The binder covers a surface of helices and loops on a PssE/Cps14G family polysaccharide biosynthesis glycosyltransferase from Bacillaceae. Nonpolar side chains run across this surface, bordered by polar and charged groups. All structures here, and all gains or losses in binding, are computed and have not been checked by experiment.

Target sequence: MIFVTVGTQKFPFDRLFIELDRLIGEGLLKEEVIAQIGYTKYQPKNFSTSQFLTEDEVEKYMNSSKIVITHAGTSSIINCMKKKKKTVVIPRLSKFNEHIDDHQIEIATLFKEKNAVELVENIEDLQKKIQECESKEYNFLTFDNQLLLASIRDYITGN

Starting binder: SKERRKAMIVLDALKANGNNEAMRLLSKYGKRKVEEAKSSSSDAESSYEIAFRAIMKVLAKAFDRILAQ

The two are predicted to dock like this:
Amino acid sequence: MIFVTVGTQKFPFDRLFIELDRLIGEGLLKEEVIAQIGYTKYQPKNFSTSQFLTEDEVEKYMNSSKIVITHAGTSSIINCMKKKKKTVVIPRLSKFNEHIDDHQIEIATLFKEKNAVELVENIEDLQKKIQECESKEYNFLTFDNQLLLASIRDYITGN
Amino acid sequence: SKERRKAMIVLDALKANGNNEAMRLLSKYGKRKVEEAKSSSSDAESSYEIAFRAIMKVLAKAFDRILAQ
Repeated sequence: MIFVTVGTQKFPFDRLFIELDRLIGEGLLKEEVIAQIGYTKYQPKNFSTSQFLTEDEVEKYMNSSKIVITHAGTSSIINCMKKKKKTVVIPRLSKFNEHIDDHQIEIATLFKEKNAVELVENIEDLQKKIQECESKEYNFLTFDNQLLLASIRDYITGN
Repeated sequence: SKERRKAMIVLDALKANGNNEAMRLLSKYGKRKVEEAKSSSSDAESSYEIAFRAIMKVLAKAFDRILAQ
């Protein structure tokens, strides 16, 4: 099962769900897809969607997924890292009216540079990136409180 | 900027994880940097910007140290 979650920003993400629906409808993606679509206006025909999910539902679907497809929200990516989930990231872009600015591409690029996520820049590459994600190994980054505290203390004291 | 984005990711993680001790250290460090900047600068706005950048540098360096478990 592939879990898709795109956050709660009051912007559509039609670009992602149009391509997902095409891939499933054409038999190019055969995994079951469960998606939280937020304020997306496009109505997928070939997989189950919900506008919003409870925290418990997100936990349930995240735990049962083999791959998570998501936007480049920091909270979403950190949650995937905590769960050690292979993650395909599509940053929201302002030119498609998906967010007010392009800050998500910066976030996605930083996690990609650490080999933590698979990054989709062109939506036409979505199928390829999902397939590559299945066979790749990733660095599931930890944001452990004690490790972060130690690093901050060291830099403050000049160590 | 790349440095600022790294810093914001760590700051968001500290807040989301309730890392209150780290937040207190950053606050104390920021107050110290404002006072240091005031004693070497005549502009109060410049003092806060200097302190803000010092905090952002610390957070960005912490991002660079984040490792897989």

The three-helix binder has 69 residues, and every higher residue number below belongs to the target. Its first helix lies against Ile107, Leu110 and Phe143, its second against Leu149, Ile152 and Ile156, and its third reaches from Tyr155 to Lys114. Each design is compared with the parent sequence, the best binder up to that point.

## Design 1: the N-terminus and first turn

Ser1Tyr, Lys2Arg, Gly18Ser and Glu21Phe together are predicted to weaken binding greatly. In the parent, Lys2 forms a salt bridge with target Glu113, Glu21 rests against Leu149, and the other two positions only graze the target. The variant cannot be placed reliably, so the responsible substitution is unknown.

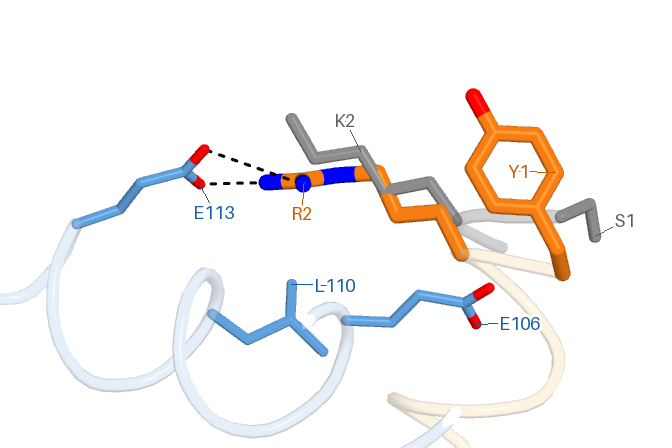
Lys2Arg and Ser1Tyr near target Glu106, Leu110 and Glu113, with old side chains gray, new ones orange and target residues blue. In every panel, a dashed line is a polar contact in that particular model; the discussion ignores those that don't recur across predictions.

## Design 2: the C-terminal end

Ile66Val with Ala68Asn is predicted to be tolerated. Valine, one carbon shorter, keeps contact with Leu141 and Phe143 but loses Leu148 and a backbone hydrogen bond to Lys114. Asn68 gives up the contact with Asn139, and binder Phe63 leaves Leu110. These contacts appear to have some slack, but with no gain the parent is retained.

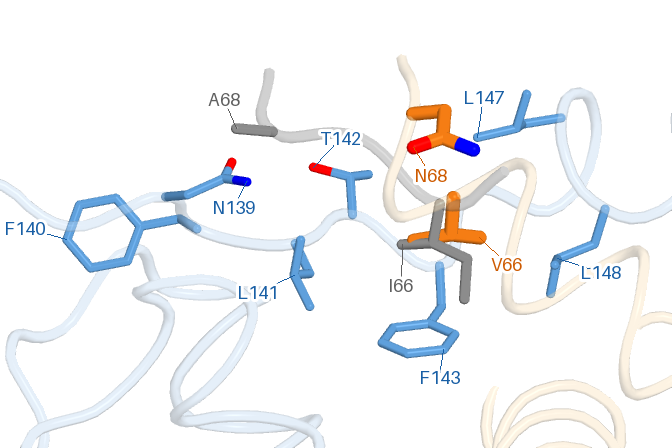
Ile66Val and Ala68Asn beside target Asn139, Leu141, Phe143 and Leu148.

## Design 3: positions 13 and 63

Predicted affinity is far lower with Ala13Lys and Phe63Glu. Ala13 sits against target Phe143, and Phe63 against Leu110 and Lys114. Both substitutions bring charge to largely nonpolar contacts, where shedding water is costly. That is a plausible cause, though no dependable model of this complex emerges.

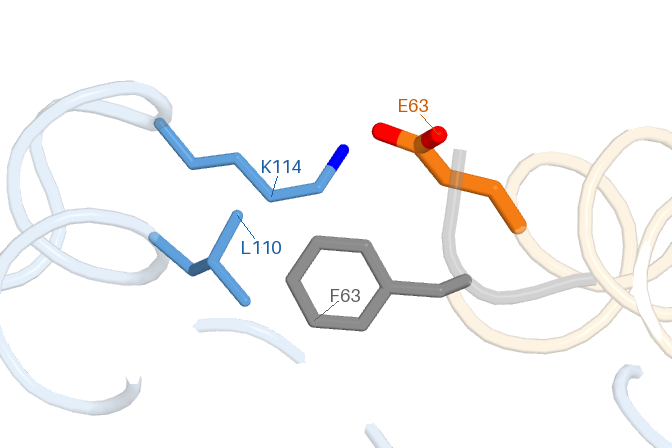
Phe63Glu near target Leu110 and Lys114, with the variant laid onto the parent's pose.

## Design 4: the first and third helices

The combination of Ile9Ala, Phe63His, Ile66Asn and Leu67Arg is predicted to destabilize the complex severely. Ile9 normally fits among Thr74, Ile107, Phe111 and Phe143, and Ile66 meets Phe143 as well. Alanine fills less space, while the other substitutions make the third helix more polar. Lost hydrophobic packing is a likely explanation, but the variant's position is uncertain.

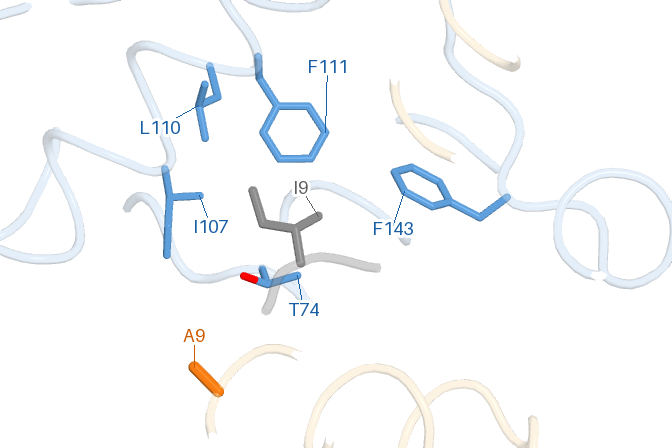
Ile9Ala among target Thr74, Ile107, Phe111 and Phe143, superimposed on the parent's pose.

## Design 5: around the first turn

Asn17Tyr, Ala22Ile, Leu25Trp and Ala68Ser are predicted to impair binding substantially. Tyr17 lies against Lys82 and Phe143 but lacks the hydrogen bonds that residue 17 made to Phe143 and Asn145. Binder Asn19 also loses its bond to the Asn145 backbone. Ile22 stays on Leu149, Trp25 trades Leu149 for Ile156, and Ser68 makes no lasting contact. The added bulk seems a poor exchange for the hydrogen bonds.

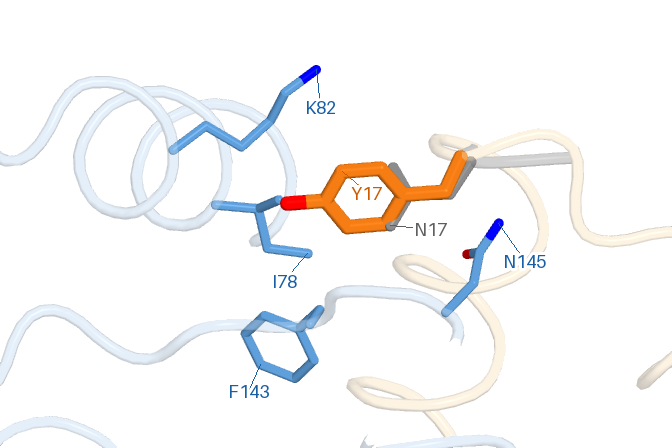
Asn17Tyr with target Ile78, Lys82, Phe143 and Asn145.

## Design 6: positions 5 and 9

With Arg5Trp and Ile9Thr, predicted affinity is lower. Trp5 replaces the salt bridge to Glu106 with a hydrogen bond. Thr9 gains Ile78 but loses Ile107 and Phe111, suggesting that a small polar side chain fills this site poorly. Binder Asp12 gains hydrogen bonds to Thr74 and Ser75, while Lys2 and Lys6 lose their hold on the target.

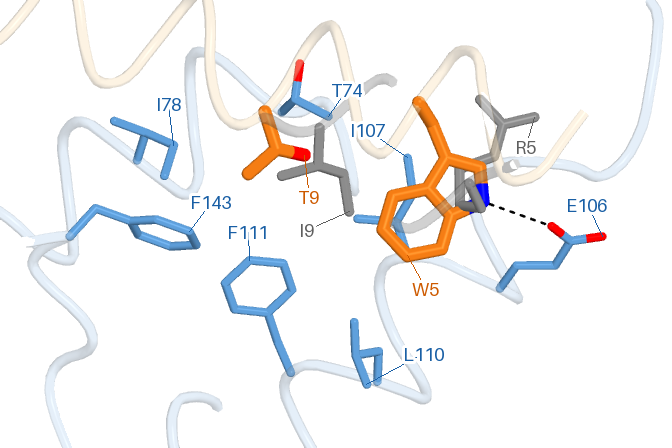
Ile9Thr and Arg5Trp near target Glu106, Ile107, Phe111 and Phe143.

## Design 7: all three helices

Arg5Ala, Lys6Leu, Leu26Ile and Ala62Tyr are predicted to be highly damaging. Ala5 cannot pair with Glu106, whereas Leu6 and Ile26 keep their partners, Leu110 and Ile152. Tyr62 presses against Ser151, Ile152 and Tyr155 and hydrogen-bonds to the Ser151 backbone. Its ring may displace the binder, since contacts from Lys2 to Glu113, Ile9 to Thr74 and Leu14 to Ile152 disappear.

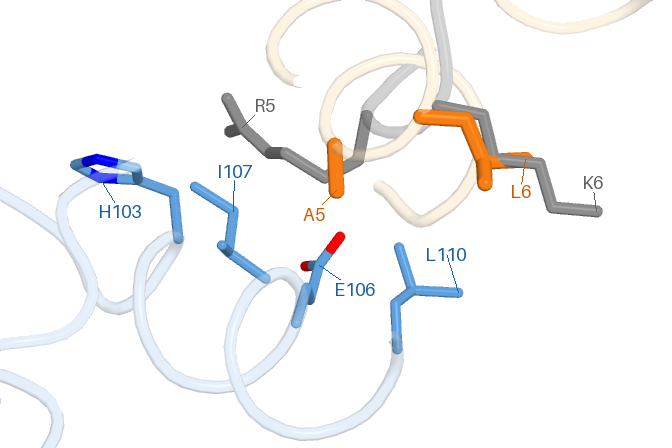
Arg5Ala and Lys6Leu facing target His103, Glu106, Ile107 and Leu110.

## Design 8: positions 2 and 61

Lys2Arg and Lys61His are predicted to strengthen binding. Arg2 preserves the Glu113 salt bridge and the Leu110 contact, and His61 lies against Tyr155 as lysine did. Binder Gln69 gains a backbone hydrogen bond to Phe140, while Arg65 loses its salt bridge to Asp154. A ring may suit Tyr155, but the contacts do not clearly explain the gain. This design becomes the parent sequence.

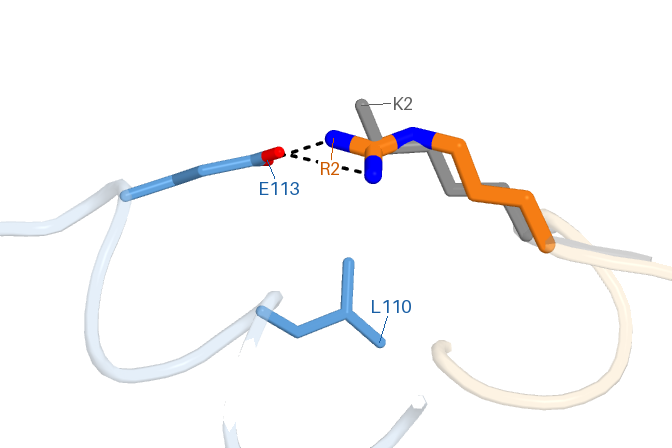
Lys2Arg beside target Leu110 and Glu113.

## Design 9: positions 2, 14, 57 and 68

Arg2Ser, Leu14Asn, Lys57Glu and Ala68Arg are predicted to destabilize the complex. Ser2 loses the Glu113 salt bridge, and Asn14 only brushes Leu148 and Ile152, which leucine covered. Glu57 remains peripheral, and Arg68 keeps the Asn139 contact. A new salt bridge from binder Glu21 to Arg153 apparently fails to repay the losses.

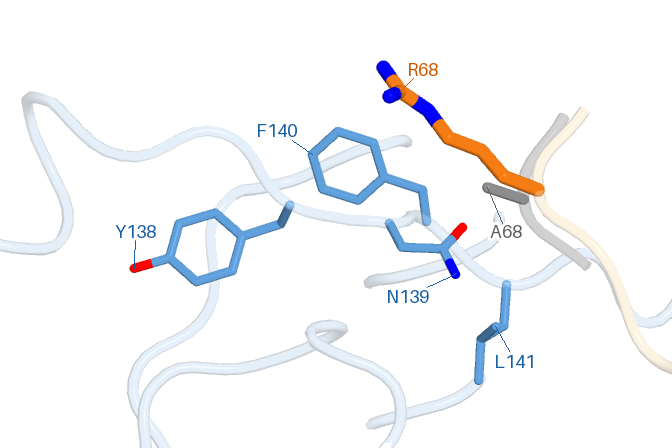
Ala68Arg alongside target Tyr138, Asn139, Phe140 and Leu141.

## Design 10: positions 5, 19, 21 and 66

Arg5Val, Asn19Tyr, Glu21Leu and Ile66Leu are predicted to impair binding. Tyr19 abandons the hydrogen bonds to Asn145, and binder Asn17 loses its bond to the Phe143 backbone. Val5 keeps its packing without the salt bridge, Leu21 stays on Leu149, and Leu66 loses Leu141. As in design 5, disruption of the polar turn may contribute.

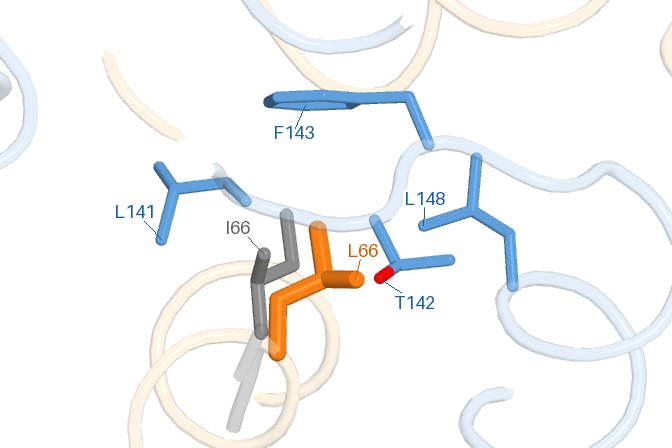
Ile66Leu near target Leu141, Phe143 and Leu148.

## Design 11: positions 5, 16, 22 and 65

The set Arg5Gly, Ala16Met, Ala22Ser and Arg65Asp is predicted to improve binding. Ala16 made no lasting contact, but methionine's long, flexible side chain reaches Ser75, Ile78 and Asn79. Asp65 accepts a hydrogen bond from Ser151, which arginine only grazed, and Ser22 remains marginal. Binder Asp12 also bonds to Thr74 and Ser75.

Gly5 gives up the Glu106 salt bridge, so that pairing is dispensable here, and its loss is unlikely by itself to explain designs 6, 7 and 10. No substitution can be credited alone, and all four pass into the new parent sequence.

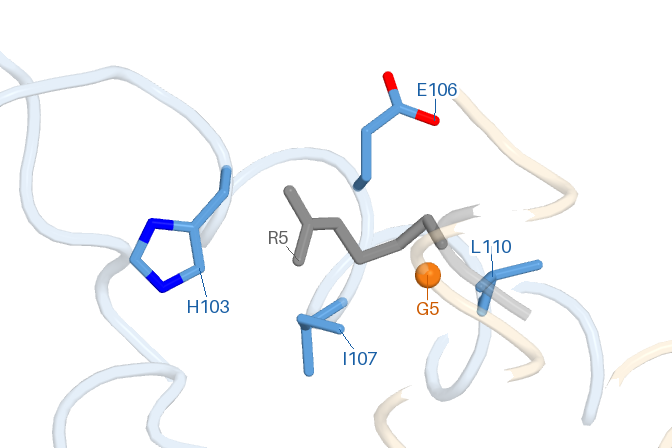
Arg5Gly opposite target His103, Glu106, Ile107 and Leu110.

## Design 12: the C-terminal end again

On this parent, Ile66Val and Ala68Asn leave predicted affinity essentially unchanged. Val66 loses Phe143 but holds Leu147 and Leu148. Asn68, at a previously unengaged position, hydrogen-bonds to Lys114, and Phe63 replaces Leu67 against that lysine. The changes seem to balance, and neither substitution is kept.

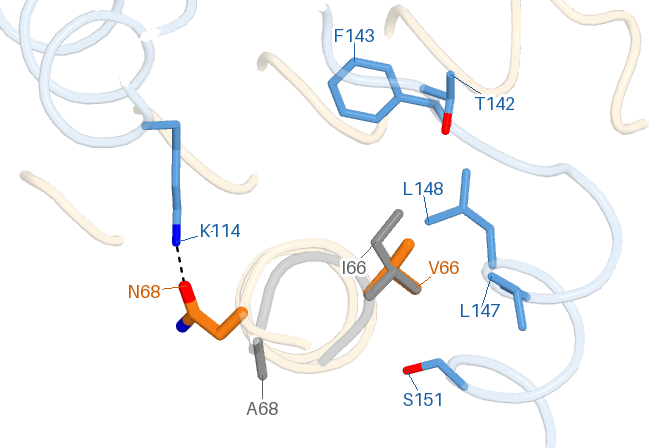
Ile66Val and Ala68Asn with target Lys114, Phe143, Leu147 and Leu148.

## Design 13: the second helix and position 57

Glu21Tyr, Leu25Glu, Tyr29Asn and Lys57Ile are predicted to weaken binding sharply. The first three positions line up against Leu149, Arg153 and Ile156, while Lys57 skims Tyr155. Removing the leucine and the aromatic ring may strip this helix of useful nonpolar surface, although the variant has no trustworthy placement to confirm it.

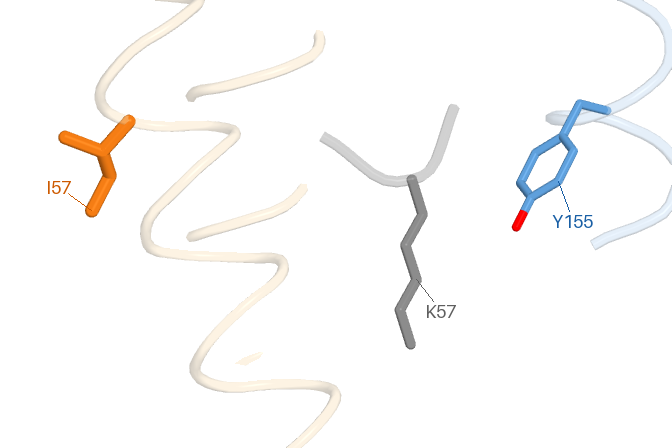
Lys57Ile near target Tyr155, with the variant overlaid on the parent's pose.

## Design 14: positions 5, 6, 22 and 57

Predicted affinity falls steeply with Gly5Glu, Lys6Ser, Ser22Tyr and Lys57Ile. The binding geometry is unresolved, so explanations are tentative. Glu5 could be repelled by Glu106, Ser6 may be too short for Leu110, and Tyr22 could crowd Leu148, Leu149 and Ile152, which serine already brushes.

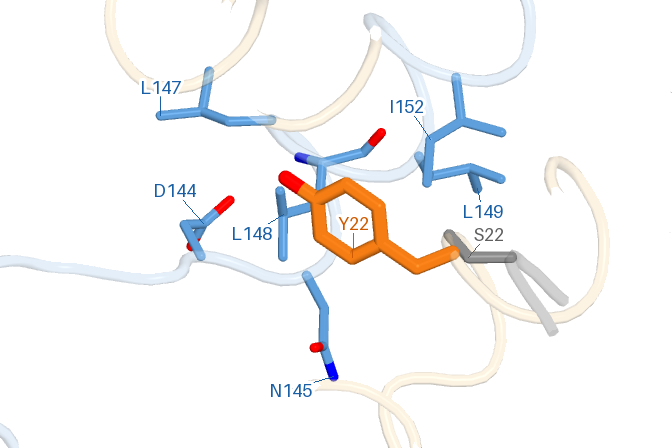
Ser22Tyr near target Leu148, Leu149 and Ile152, shown in the parent's pose.

## Design 15: positions 17 and 29

Asn17Gln and Tyr29Phe are predicted to be tolerated. The longer amide loses Lys82 but preserves the hydrogen bonds to Phe143 and Asn145, adding another to Asn145. Phe29 covers Ile156 as tyrosine did, suggesting that the hydroxyl is unnecessary. The parent stays as it is.

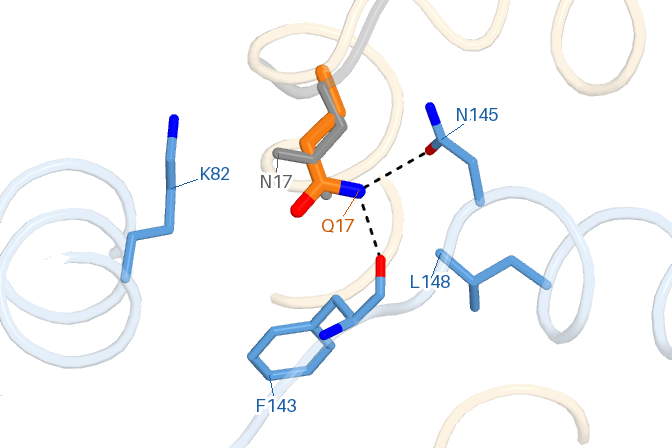
Asn17Gln with target Lys82, Phe143 and Asn145.

## Design 16: positions 9, 21, 29 and 58

Ile9Val, Glu21Gln, Tyr29His and Val58Gln are predicted to destabilize the complex markedly. Val9 no longer reaches Leu110, and Gln58 exchanges packing against Ile152 for a hydrogen bond to its backbone. Gln21 and His29 keep their partners. The contact changes are modest for so large an effect, but polar groups at 29 and 58 may be costly beside Ile156.

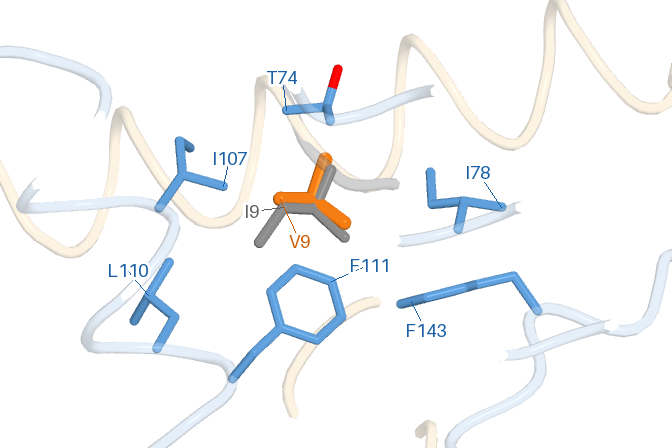
Ile9Val among target Ile107, Leu110, Phe111 and Phe143.

## Design 17: the second and third helices

Together, Glu21Ile, Tyr29Asp, His61Phe and Phe63Tyr are predicted to be very damaging. The original residues touch Leu149, Ile156, Tyr155 and Leu110, respectively. A carboxylate beside Ile156 is the most evident chemical mismatch, but without a credible model of the complex the cause stays open.

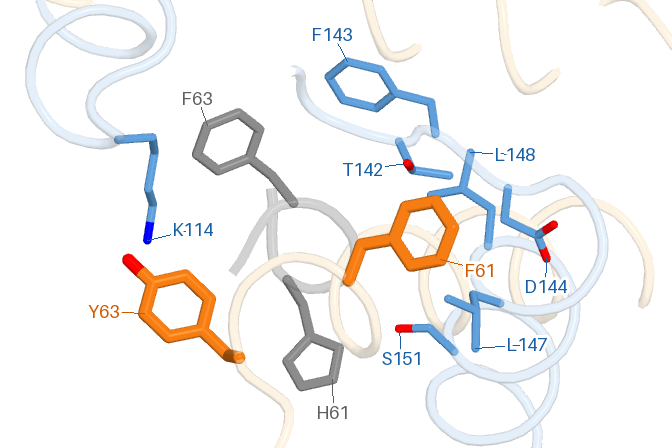
Phe63Tyr and His61Phe laid onto the parent's pose, with target Lys114, Phe143, Leu147 and Ser151.

## Design 18: positions 17 and 66

Asn17Gln with Ile66Val is predicted to have little effect on binding. Gln17 again bonds to Phe143 and Asn145 without Lys82, and Val66 holds Leu147 and Leu148 without Phe143. Both conservative substitutions appear acceptable, but neither is adopted.

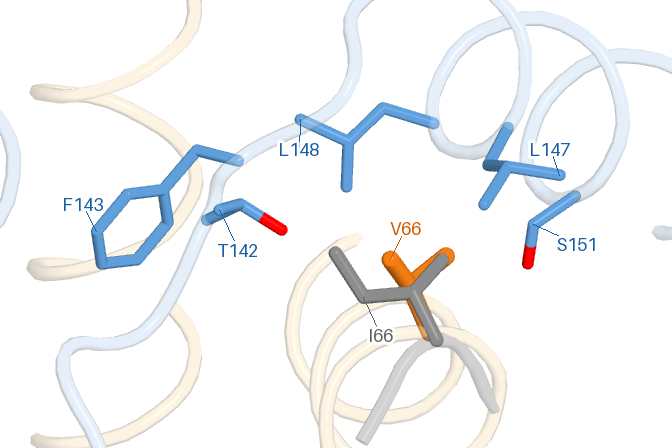
Ile66Val beside target Phe143, Leu147 and Leu148.

## What the predictions favor

Design 11 is the best overall, with a confidently modelled interface and a predicted affinity far above that of the starting binder. It carries Lys2Arg, Arg5Gly, Ala16Met, Ala22Ser, Lys61His and Arg65Asp.

Final binder: SRERGKAMIVLDALKMNGNNESMRLLSKYGKRKVEEAKSSSSDAESSYEIAFRAIMKVLAHAFDDILAQ

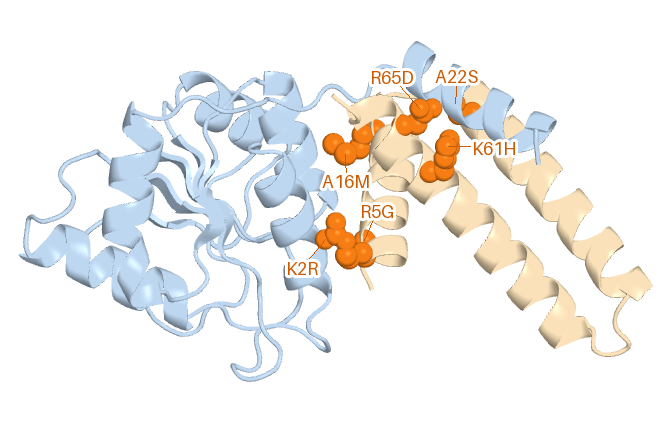
The final complex, with the target pale blue, the binder pale orange and side chains that differ from the start as orange spheres.

The predictions favor a hydrophobic center. On the binder, that means isoleucine at 9 against Ile107, Leu110, Phe111 and Phe143, alanine at 13, and isoleucine or valine at 66. Leu14, Leu26, Val58 and tyrosine or phenylalanine at 29 cover the stretch from Leu148 to Ile156. Every design replacing Phe63 fares poorly, though always with other substitutions.

Around this center, the models favor an amide at 17 and asparagine at 19 to bond with Phe143 and Asn145, and a positive charge at 2 for Glu113. The best design adds Met16 near Ile78, His61 on Tyr155 and Asp65 at Ser151, and it needs no arginine at 5.

The changes to avoid, judged from combined substitutions, are shrinking Ile9, placing polar or charged groups at the nonpolar contacts, swapping the amides at 17 and 19 for aromatic rings, and adding bulk at 22 or 62.